User: I want to learn what makes a small helical binder better or worse against one target, a lysozyme inhibitor from Dibbivirus. Here are the two chains.
Target, possibly one domain of the full protein: MKSIIAMSLAGLIGLCATESHAEDAMRLRCHVKACINADTRYERCEDDNKQRALVTDFGNQFAVKYETPATTMSPVLNVRQDGSSMAHFINGEKRFVFWRRGDGMAYAIIRASQQTAFIFSNCEVIN
Starting design, a 64-residue minibinder: MSEEEEKLIYEIIEDILMEKDYEVIEEKIKRLRKLAKEKGSKELKGSAFLNNGIFNFMKKEENQ

Predicted complex (target, then binder):
């Protein structure tokens, strides 16, 4: 049965040598310090000391897993003069801002068109 | 929402994350709120709420 996976081999190769990223990535468990939602106001941040997010920092990118099985991956970040890193991701009319503090211990995902933002900090390395 | 309004929204976010002077950021948020009121725009009002929330939180992070 089963040879449907043959086409995904090219897709896997196109994933940019993910083996190096996964094995060398810094993994952090961070507090969710801000959840801002203009429609529902501060939902889910009432208990931010108990809520944790898993951040995987690949150096030039980071991924966050919070609340859902889905993982949000930043684009390649640009390092700024103050040492922080930032990138914009544009998908149609939607623009996302990804940010990492210079010490690698705070991260943000801002979905401005959806009027939501998440800020993760107080991180602990858990490799 | 106009392209100028959208540019202002993202400009505020970038100013906050790049730790520009608080007064600069506050003035821009005031401009965004004024535009929201003048147009009766729920969308701009929500964007001002988001920007102000991010700003207030980032100020707390700096002062710890």
How does this design sit on the target?

Reply: Two of its helices, the first and the third, lie against a sheet of target strands and nearby loops. From helix 1, binder Tyr10 packs on target Arg95 and Ala112, Ile13 on Ile110, Leu17 on Met86, Trp99 and Ile110, and Met18 on Arg80 and Met86. Binder Glu14 hydrogen-bonds to His88 and forms a salt bridge with Arg95. From helix 3, Phe49 covers Ile36, Ala38 and Arg41, Leu50 covers Ile36, Gln115 and Thr116, Ile54 meets Ile110 and Ala117, and Phe57 meets Lys33, Ala34 and Ile119. The backbone of Glu43 hydrogen-bonds to Gln115, and Glu61 pairs with Arg101. So the site is mostly greasy, with charged residues around it. Structures and verdicts here all come from computation; nothing has been measured.

User: Start with helix 3. What do serine 47 to threonine, phenylalanine 49 to leucine and leucine 50 to asparagine do together?

Reply: The mutant is far less likely to bind, by the model, so the starting design remains the incumbent. Before the change, Phe49 and Leu50 both pack on target Ile36, while Ser47 makes only slight contact with Gln115. Afterwards the binder has no reliable placement, so no new contacts can be read. Asparagine's polar side chain is probably a poor replacement for leucine beside Ile36, but the three mutations are not separated.

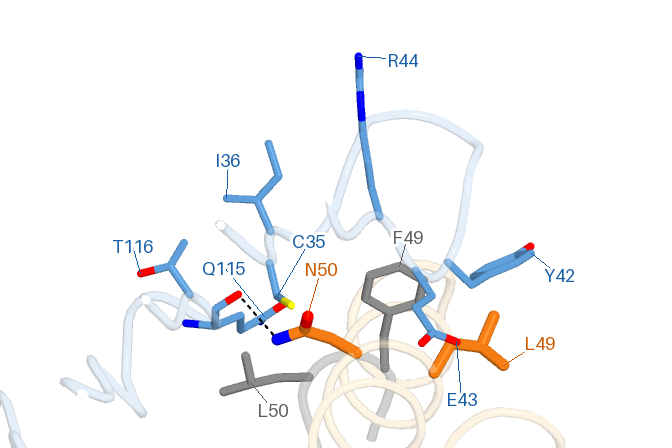
Leucine 50 to asparagine and phenylalanine 49 to leucine, with old side chains gray, new ones orange and target residues including Ile36, Tyr42 and Gln115 blue. Here and below, any dashes link polar atoms that lie close in one sampled model; the text goes by what most predictions agree on, which may be fewer bonds.

User: Now tyrosine 10 to tryptophan on helix 1, with serine 47 to lysine on helix 3?

Reply: This pair is predicted to be strongly deleterious, and the incumbent stays. Tyr10 starts out against target Arg95 and Ala112, and Ser47 lies at the edge of Gln115. With both mutations, the model cannot dock the binder with any certainty. Tryptophan is bulkier than tyrosine and may crowd this spot, though the new lysine could equally be at fault.

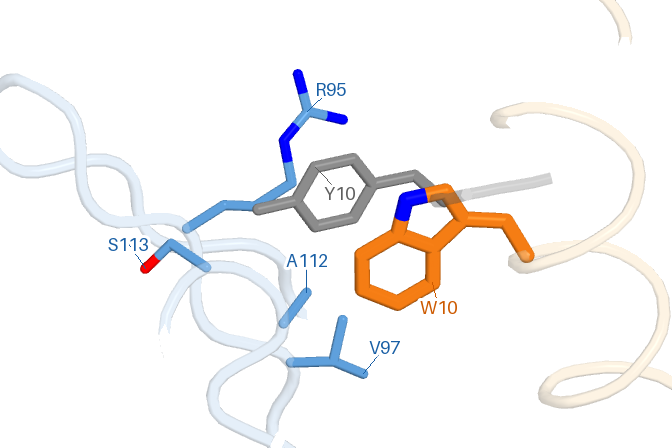
Tyrosine 10 to tryptophan, shown near target Arg95, Val97, Ala112 and Ser113.

User: Keep tyrosine 10 to tryptophan, but combine it with leucine 17 to aspartate and glycine 46 to asparagine?

Reply: The mutant is expected to be a much weaker binder than the incumbent, which is kept. Leu17 is central to helix 1's contact, touching target Met86, Trp99 and Ile110; Gly46 only grazes Ala38 and Gln115. The predicted docking is lost. A negative charge among those greasy neighbors is a plausible cause, although tryptophan 10 is present again and the effects can't be divided.

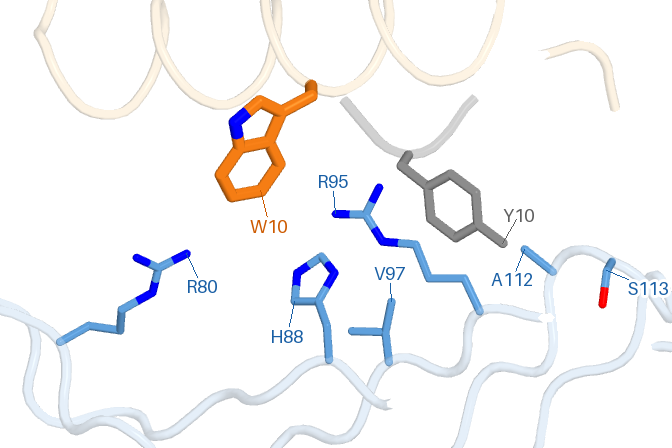
Tyrosine 10 to tryptophan, with the mutant laid onto the earlier design's pose near target His88, Arg95, Val97 and Ala112.

User: What about a milder swap there, leucine 17 to valine, along with serine 47 to proline and phenylalanine 57 to methionine?

Reply: Together they are predicted to destabilize the complex severely, so nothing is carried forward. Leu17 and Phe57 are both greasy anchors, the second resting on target Lys33, Ala34 and Ile119. No trustworthy pose shows what valine or methionine does instead. Proline generally disrupts helices, and position 47 is in helix 3, so it may be the main problem; the two milder swaps remain untested by themselves.

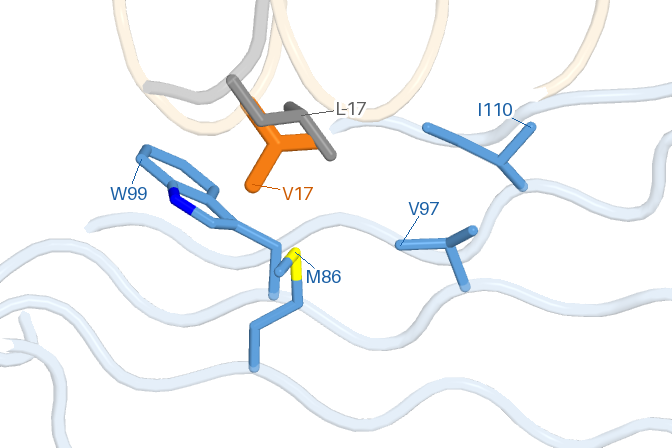
Leucine 17 to valine, shown near target Met86, Val97, Trp99 and Ile110.

User: And glutamate 43 to asparagine, leucine 50 to glycine and phenylalanine 57 to valine, all on helix 3?

Reply: By the model, this mutant is far less likely to bind than the incumbent, which does not change. Glu43 contributes through its backbone, which hydrogen-bonds to target Gln115, while Leu50 and Phe57 contribute greasy side chains. The mutant's position on the target is too uncertain to interpret. Glycine has no side chain and valine is smaller than phenylalanine, so lost packing is a reasonable inference, shared between them.

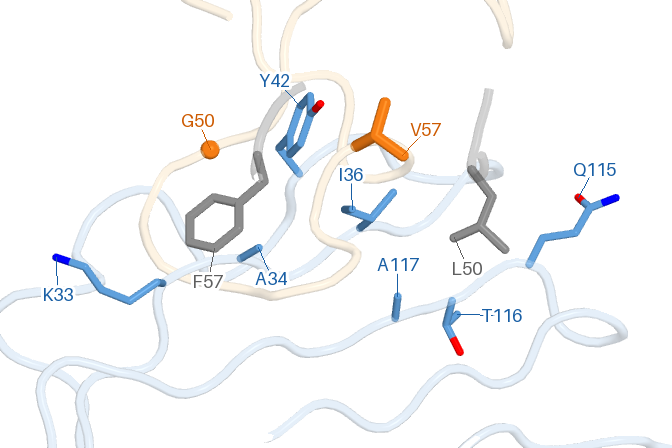
Leucine 50 to glycine and phenylalanine 57 to valine, with the mutant laid onto the earlier design's pose near target Lys33, Ala34, Ile36 and Gln115.

User: Try larger or greasier residues: tyrosine 10 to phenylalanine, leucine 17 to phenylalanine and serine 47 to isoleucine?

Reply: The combination is predicted to be highly deleterious, and the incumbent holds. The old contacts are the familiar ones: Tyr10 on target Arg95 and Ala112, Leu17 on Met86, Trp99 and Ile110, Ser47 just reaching Gln115. None can be traced into the mutant, whose placement is unresolved. Phenylalanine may be too large for leucine 17's place, but that is only one of three candidate causes.

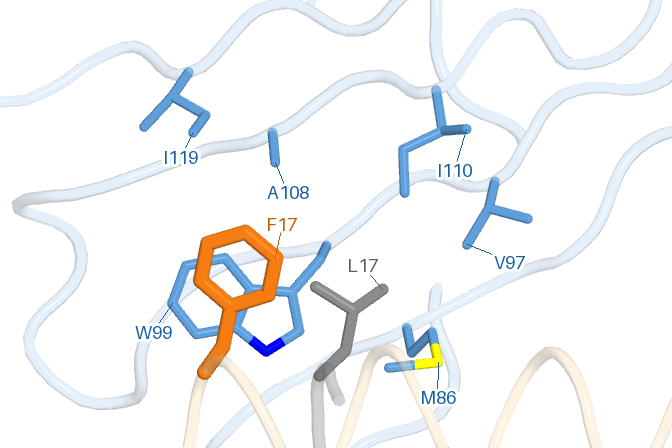
Leucine 17 to phenylalanine, shown near target Met86, Trp99, Ala108 and Ile110.

User: Suppose tyrosine 10 to phenylalanine is paired with glutamate 43 to phenylalanine instead?

Reply: This mutant is expected to be a stronger binder, by a clear margin, and becomes the new incumbent with both mutations. Phe10 keeps target Arg95 and Ala112 and adds Val97. Phe43 keeps the backbone hydrogen bond to Gln115, and its ring now packs on that residue too. Met18 gains contact with Asp82, while Glu14 loses its salt bridge with Arg95. The added greasy contact plausibly outweighs that loss, but the pair can't be split.

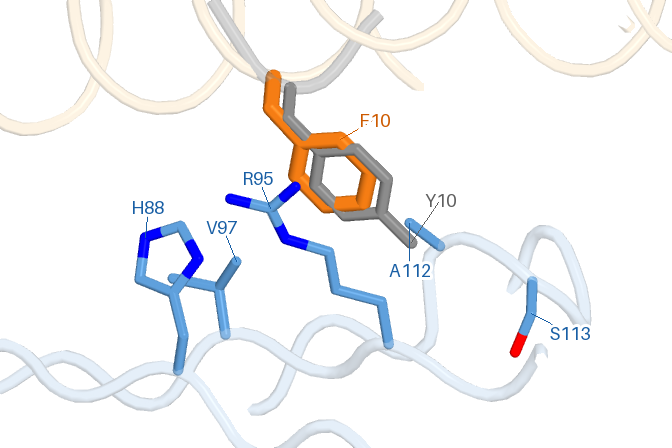
Tyrosine 10 to phenylalanine, shown near target His88, Arg95, Val97 and Ala112.

User: From that incumbent, what do isoleucine 9 to valine and glycine 53 to lysine do?

Reply: They are predicted to destabilize the complex by a large amount, so both are dropped. Ile9 has no steady contact with the target, and Gly53 makes only light contact with Ile36 and Glu43. The mutant has no dependable pose. The contacts do not explain so large a drop, and neither mutation can be singled out.

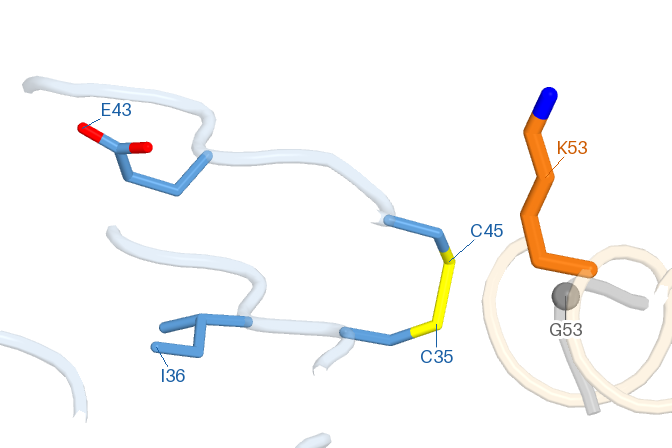
Glycine 53 to lysine, shown near target Cys35, Ile36, Glu43 and Cys45.

User: Next, lysine 45 to phenylalanine with phenylalanine 49 to isoleucine?

Reply: The mutant is much less likely to bind, by the model, and the incumbent remains. Here the pose can be read. Phe49 had covered target Ile36, Ala38, Arg41, Tyr42 and Glu43; Ile49 keeps only the last two. Lys45 had lightly touched Arg41, and Phe45 finds no steady partner. Leu50 trades Ile36 for Cys35, and Phe57 lets go of Ala34. This wider loss of greasy packing may be what hurts, though which mutation starts it is unclear.

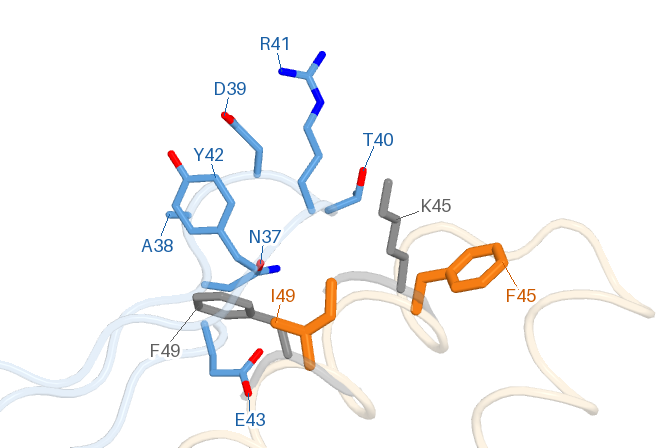
Phenylalanine 49 to isoleucine and lysine 45 to phenylalanine, shown near target Ala38, Arg41, Tyr42 and Glu43.

User: How about methionine 1 to proline, leucine 17 to phenylalanine and phenylalanine 43 to methionine?

Reply: This is predicted to be strongly deleterious, leaving the incumbent in place. Residue 1 has no steady target contact before or after. Phe17 holds on to target Trp99 and Ile110 and gains Ala108, but gives up Met86. Met43 keeps the backbone hydrogen bond to Gln115 but loses the side-chain packing there. Elsewhere, Phe10 gains His88 and Met18 loses Asp82. Methionine has no aromatic ring to lay against Gln115, which may contribute, but the mutations are not isolated.

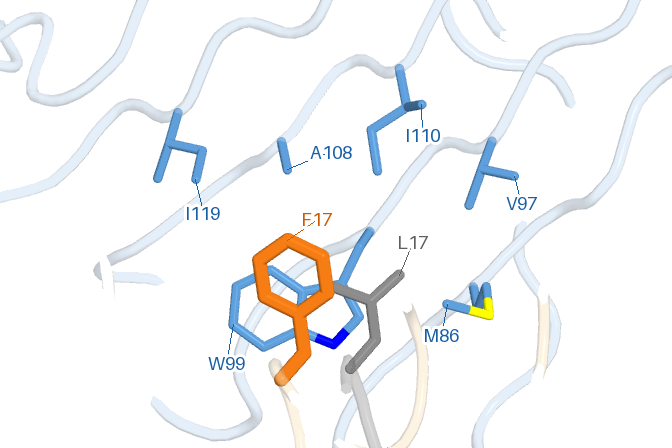
Leucine 17 to phenylalanine, shown near target Met86, Trp99, Ala108 and Ile110.

User: Then methionine 18 to leucine, phenylalanine 49 to arginine and glycine 53 to lysine?

Reply: The mutant is expected to be a far stronger binder and becomes the new incumbent, carrying all three mutations forward. Lys53 now packs on target Ile36, and its side chain hydrogen-bonds to the backbone of Asn37 and Ala38, where glycine had barely any contact. Arg49 gives up most of Phe49's packing and keeps only Ala38. Leu18 stays on Arg80 and exchanges Asp82 for Met86. Phe10 gains His88, and Leu50 loses Ala117. Lysine's long, polar side chain is the likeliest help, yet the same mutation was in a losing mutant with valine 9, so its value may depend on its company.

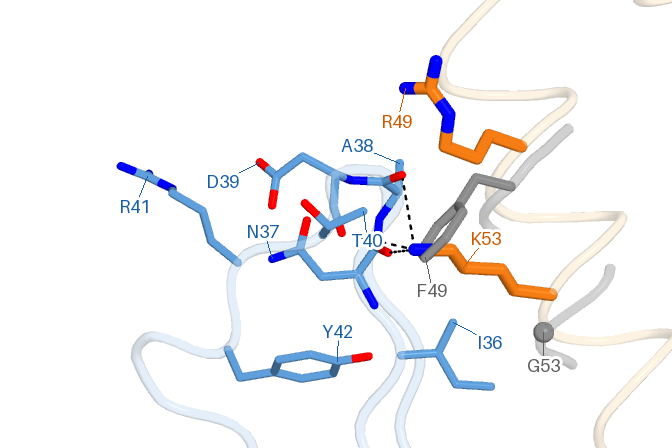
Phenylalanine 49 to arginine and glycine 53 to lysine, shown near target Ile36, Asn37, Ala38 and Arg41.

User: On that background, phenylalanine 43 to tyrosine and isoleucine 54 to serine?

Reply: The pair is predicted to destabilize the complex greatly, so the incumbent is unchanged. Tyr43 retains the backbone hydrogen bond to target Gln115 and its side chain gains one to the backbone of Ala112, but the packing on Ser113 and Gln115 goes. Ile54 had packed on Ile110 and Ala117; Ser54 only skims Ile36 and Ala117. Phe10 also gains Ile90. A small polar serine is a likely weak point at this greasy spot, though tyrosine 43 isn't cleared.

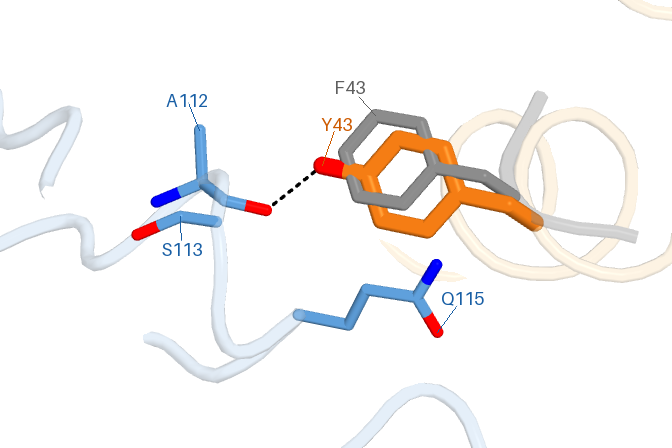
Phenylalanine 43 to tyrosine, shown near target Ala112, Ser113 and Gln115.

User: Glutamate 14 to threonine, with leucine 17 to aspartate again?

Reply: By the model, this mutant is far less likely to bind, and the incumbent is retained. Glu14 had packed on target Met86 and His88 and hydrogen-bonded to His88, one turn of helix before Leu17's greasy contacts. No convincing arrangement of the mutant emerges. Aspartate's charge again seems ill-suited to Met86, Trp99 and Ile110, but losing Glu14 may matter as well.

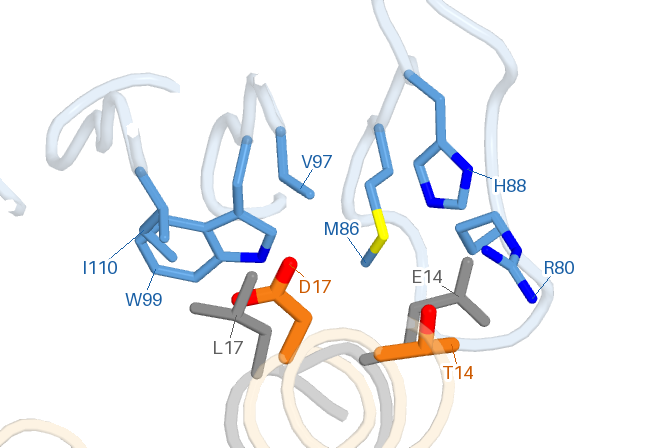
Leucine 17 to aspartate and glutamate 14 to threonine, with the mutant laid onto the earlier design's pose near target Met86, His88, Trp99 and Ile110.

User: What about closer relatives: phenylalanine 43 to histidine, leucine 50 to methionine and phenylalanine 57 to tyrosine?

Reply: Even these are predicted to be strongly deleterious, and none is kept. His43 preserves the packing on target Ser113 and Gln115 and the backbone hydrogen bond, and adds another hydrogen bond to Gln115. Met50 swaps Ile36 for Ile110 and Ala112 while keeping Gln115 and Thr116. Tyr57 touches the same residues as Phe57. Ile54 gains Ile36, and Leu17 loses Ile110. With so much contact preserved, the size of the drop is not explained.

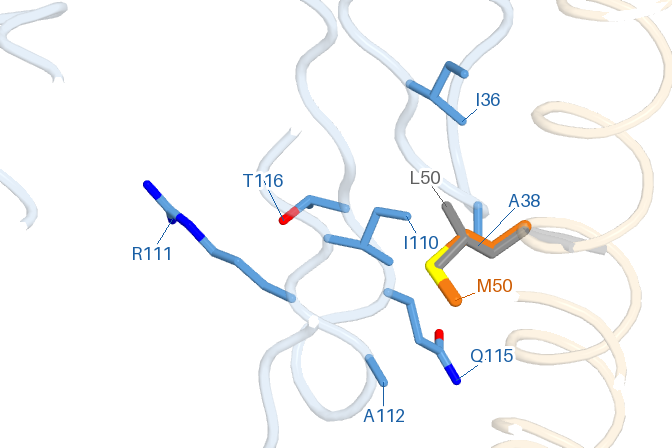
Leucine 50 to methionine, shown near target Ile36, Ile110, Ala112, Gln115 and Thr116.

User: And glutamate 14 to phenylalanine, arginine 49 to tryptophan and leucine 50 to lysine?

Reply: The mutant is expected to be a much weaker binder, so the incumbent stands. Glu14's hydrogen bond to target His88, Arg49's packing on Ala38 and Leu50's packing on Ile36, Gln115 and Thr116 are all at stake, and the mutant's pose is too doubtful to show what replaces them. Putting lysine's charge where leucine meets Ile36 is a plausible fault, but not an isolated one.

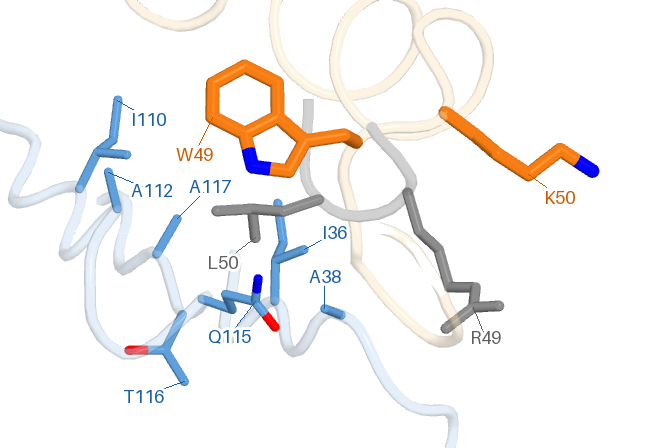
Leucine 50 to lysine and arginine 49 to tryptophan, with the mutant laid onto the earlier design's pose near target Ile36, Ala38, Gln115 and Thr116.

User: Glutamate 6 to alanine, glutamate 14 to aspartate and phenylalanine 57 to glycine?

Reply: These are predicted to be severely deleterious together, and the incumbent is kept. Glu6 had packed on and salt-bridged with target Arg95, Glu14 had held His88, and Phe57 had covered Lys33, Ala34 and Ile119. All three replacements lack steady target contact. The binder shifts: Phe10 loses His88, Leu18 loses Met86, Arg49 loses Ala38, and Leu50 gains Cys35. Removing Glu6's charge and Phe57's ring likely costs contact, but the shares are unknown.

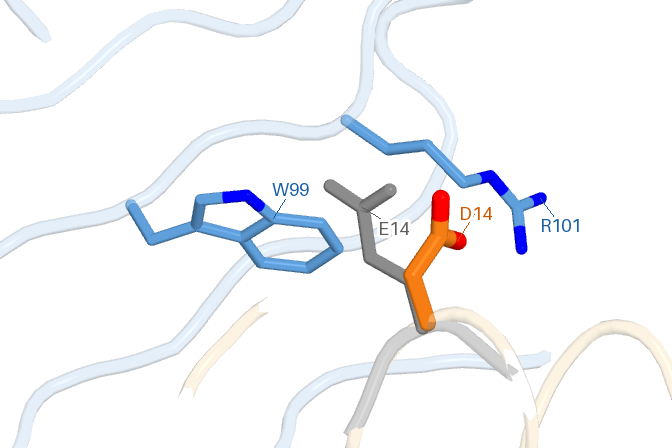
Glutamate 14 to aspartate, with the old binder laid onto the new pose near target Trp99 and Arg101.

User: Which design comes out best overall?

Reply: The last incumbent, which is predicted to bind far better than the starting design. It carries phenylalanine 10, leucine 18, phenylalanine 43, arginine 49 and lysine 53.
Best design: MSEEEEKLIFEIIEDILLEKDYEVIEEKIKRLRKLAKEKGSKFLKGSARLNNKIFNFMKKEENQ

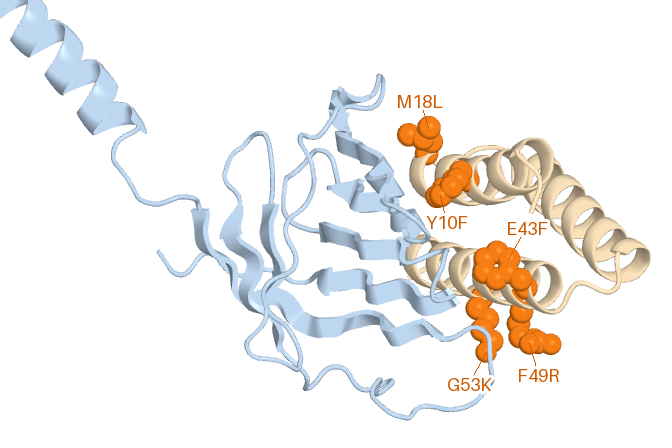
The whole complex, with the target pale blue, the binder pale orange, and the side chains that differ from the starting design as orange spheres.

User: So what does this target want from a binder?

Reply: The predictions favor a greasy core with selected polar contacts around it. On helix 1, leucine 17 suits target Met86, Trp99 and Ile110; valine, phenylalanine and aspartate all appear only in losing mutants. Phenylalanine 10 is favored in the best design, while tryptophan there appears only in losers. On helix 3, keep leucine 50, isoleucine 54 and phenylalanine 57, and avoid small or polar substitutes; even close relatives at 50 and 57 sit in a losing mutant. Phenylalanine 43 adds packing on Gln115 to a backbone hydrogen bond.

For the polar contacts, glutamate 6 suits Arg95 and glutamate 14 suits His88. Lysine 53 can reach the backbone of Asn37 and Ala38, and arginine 49 is accepted beside Ala38. Serine 47 is best left alone, since every replacement tried falls in a losing mutant. Hold all this with some doubt: each mutant changes at least two positions, so these are patterns across combinations, not proof about any single residue.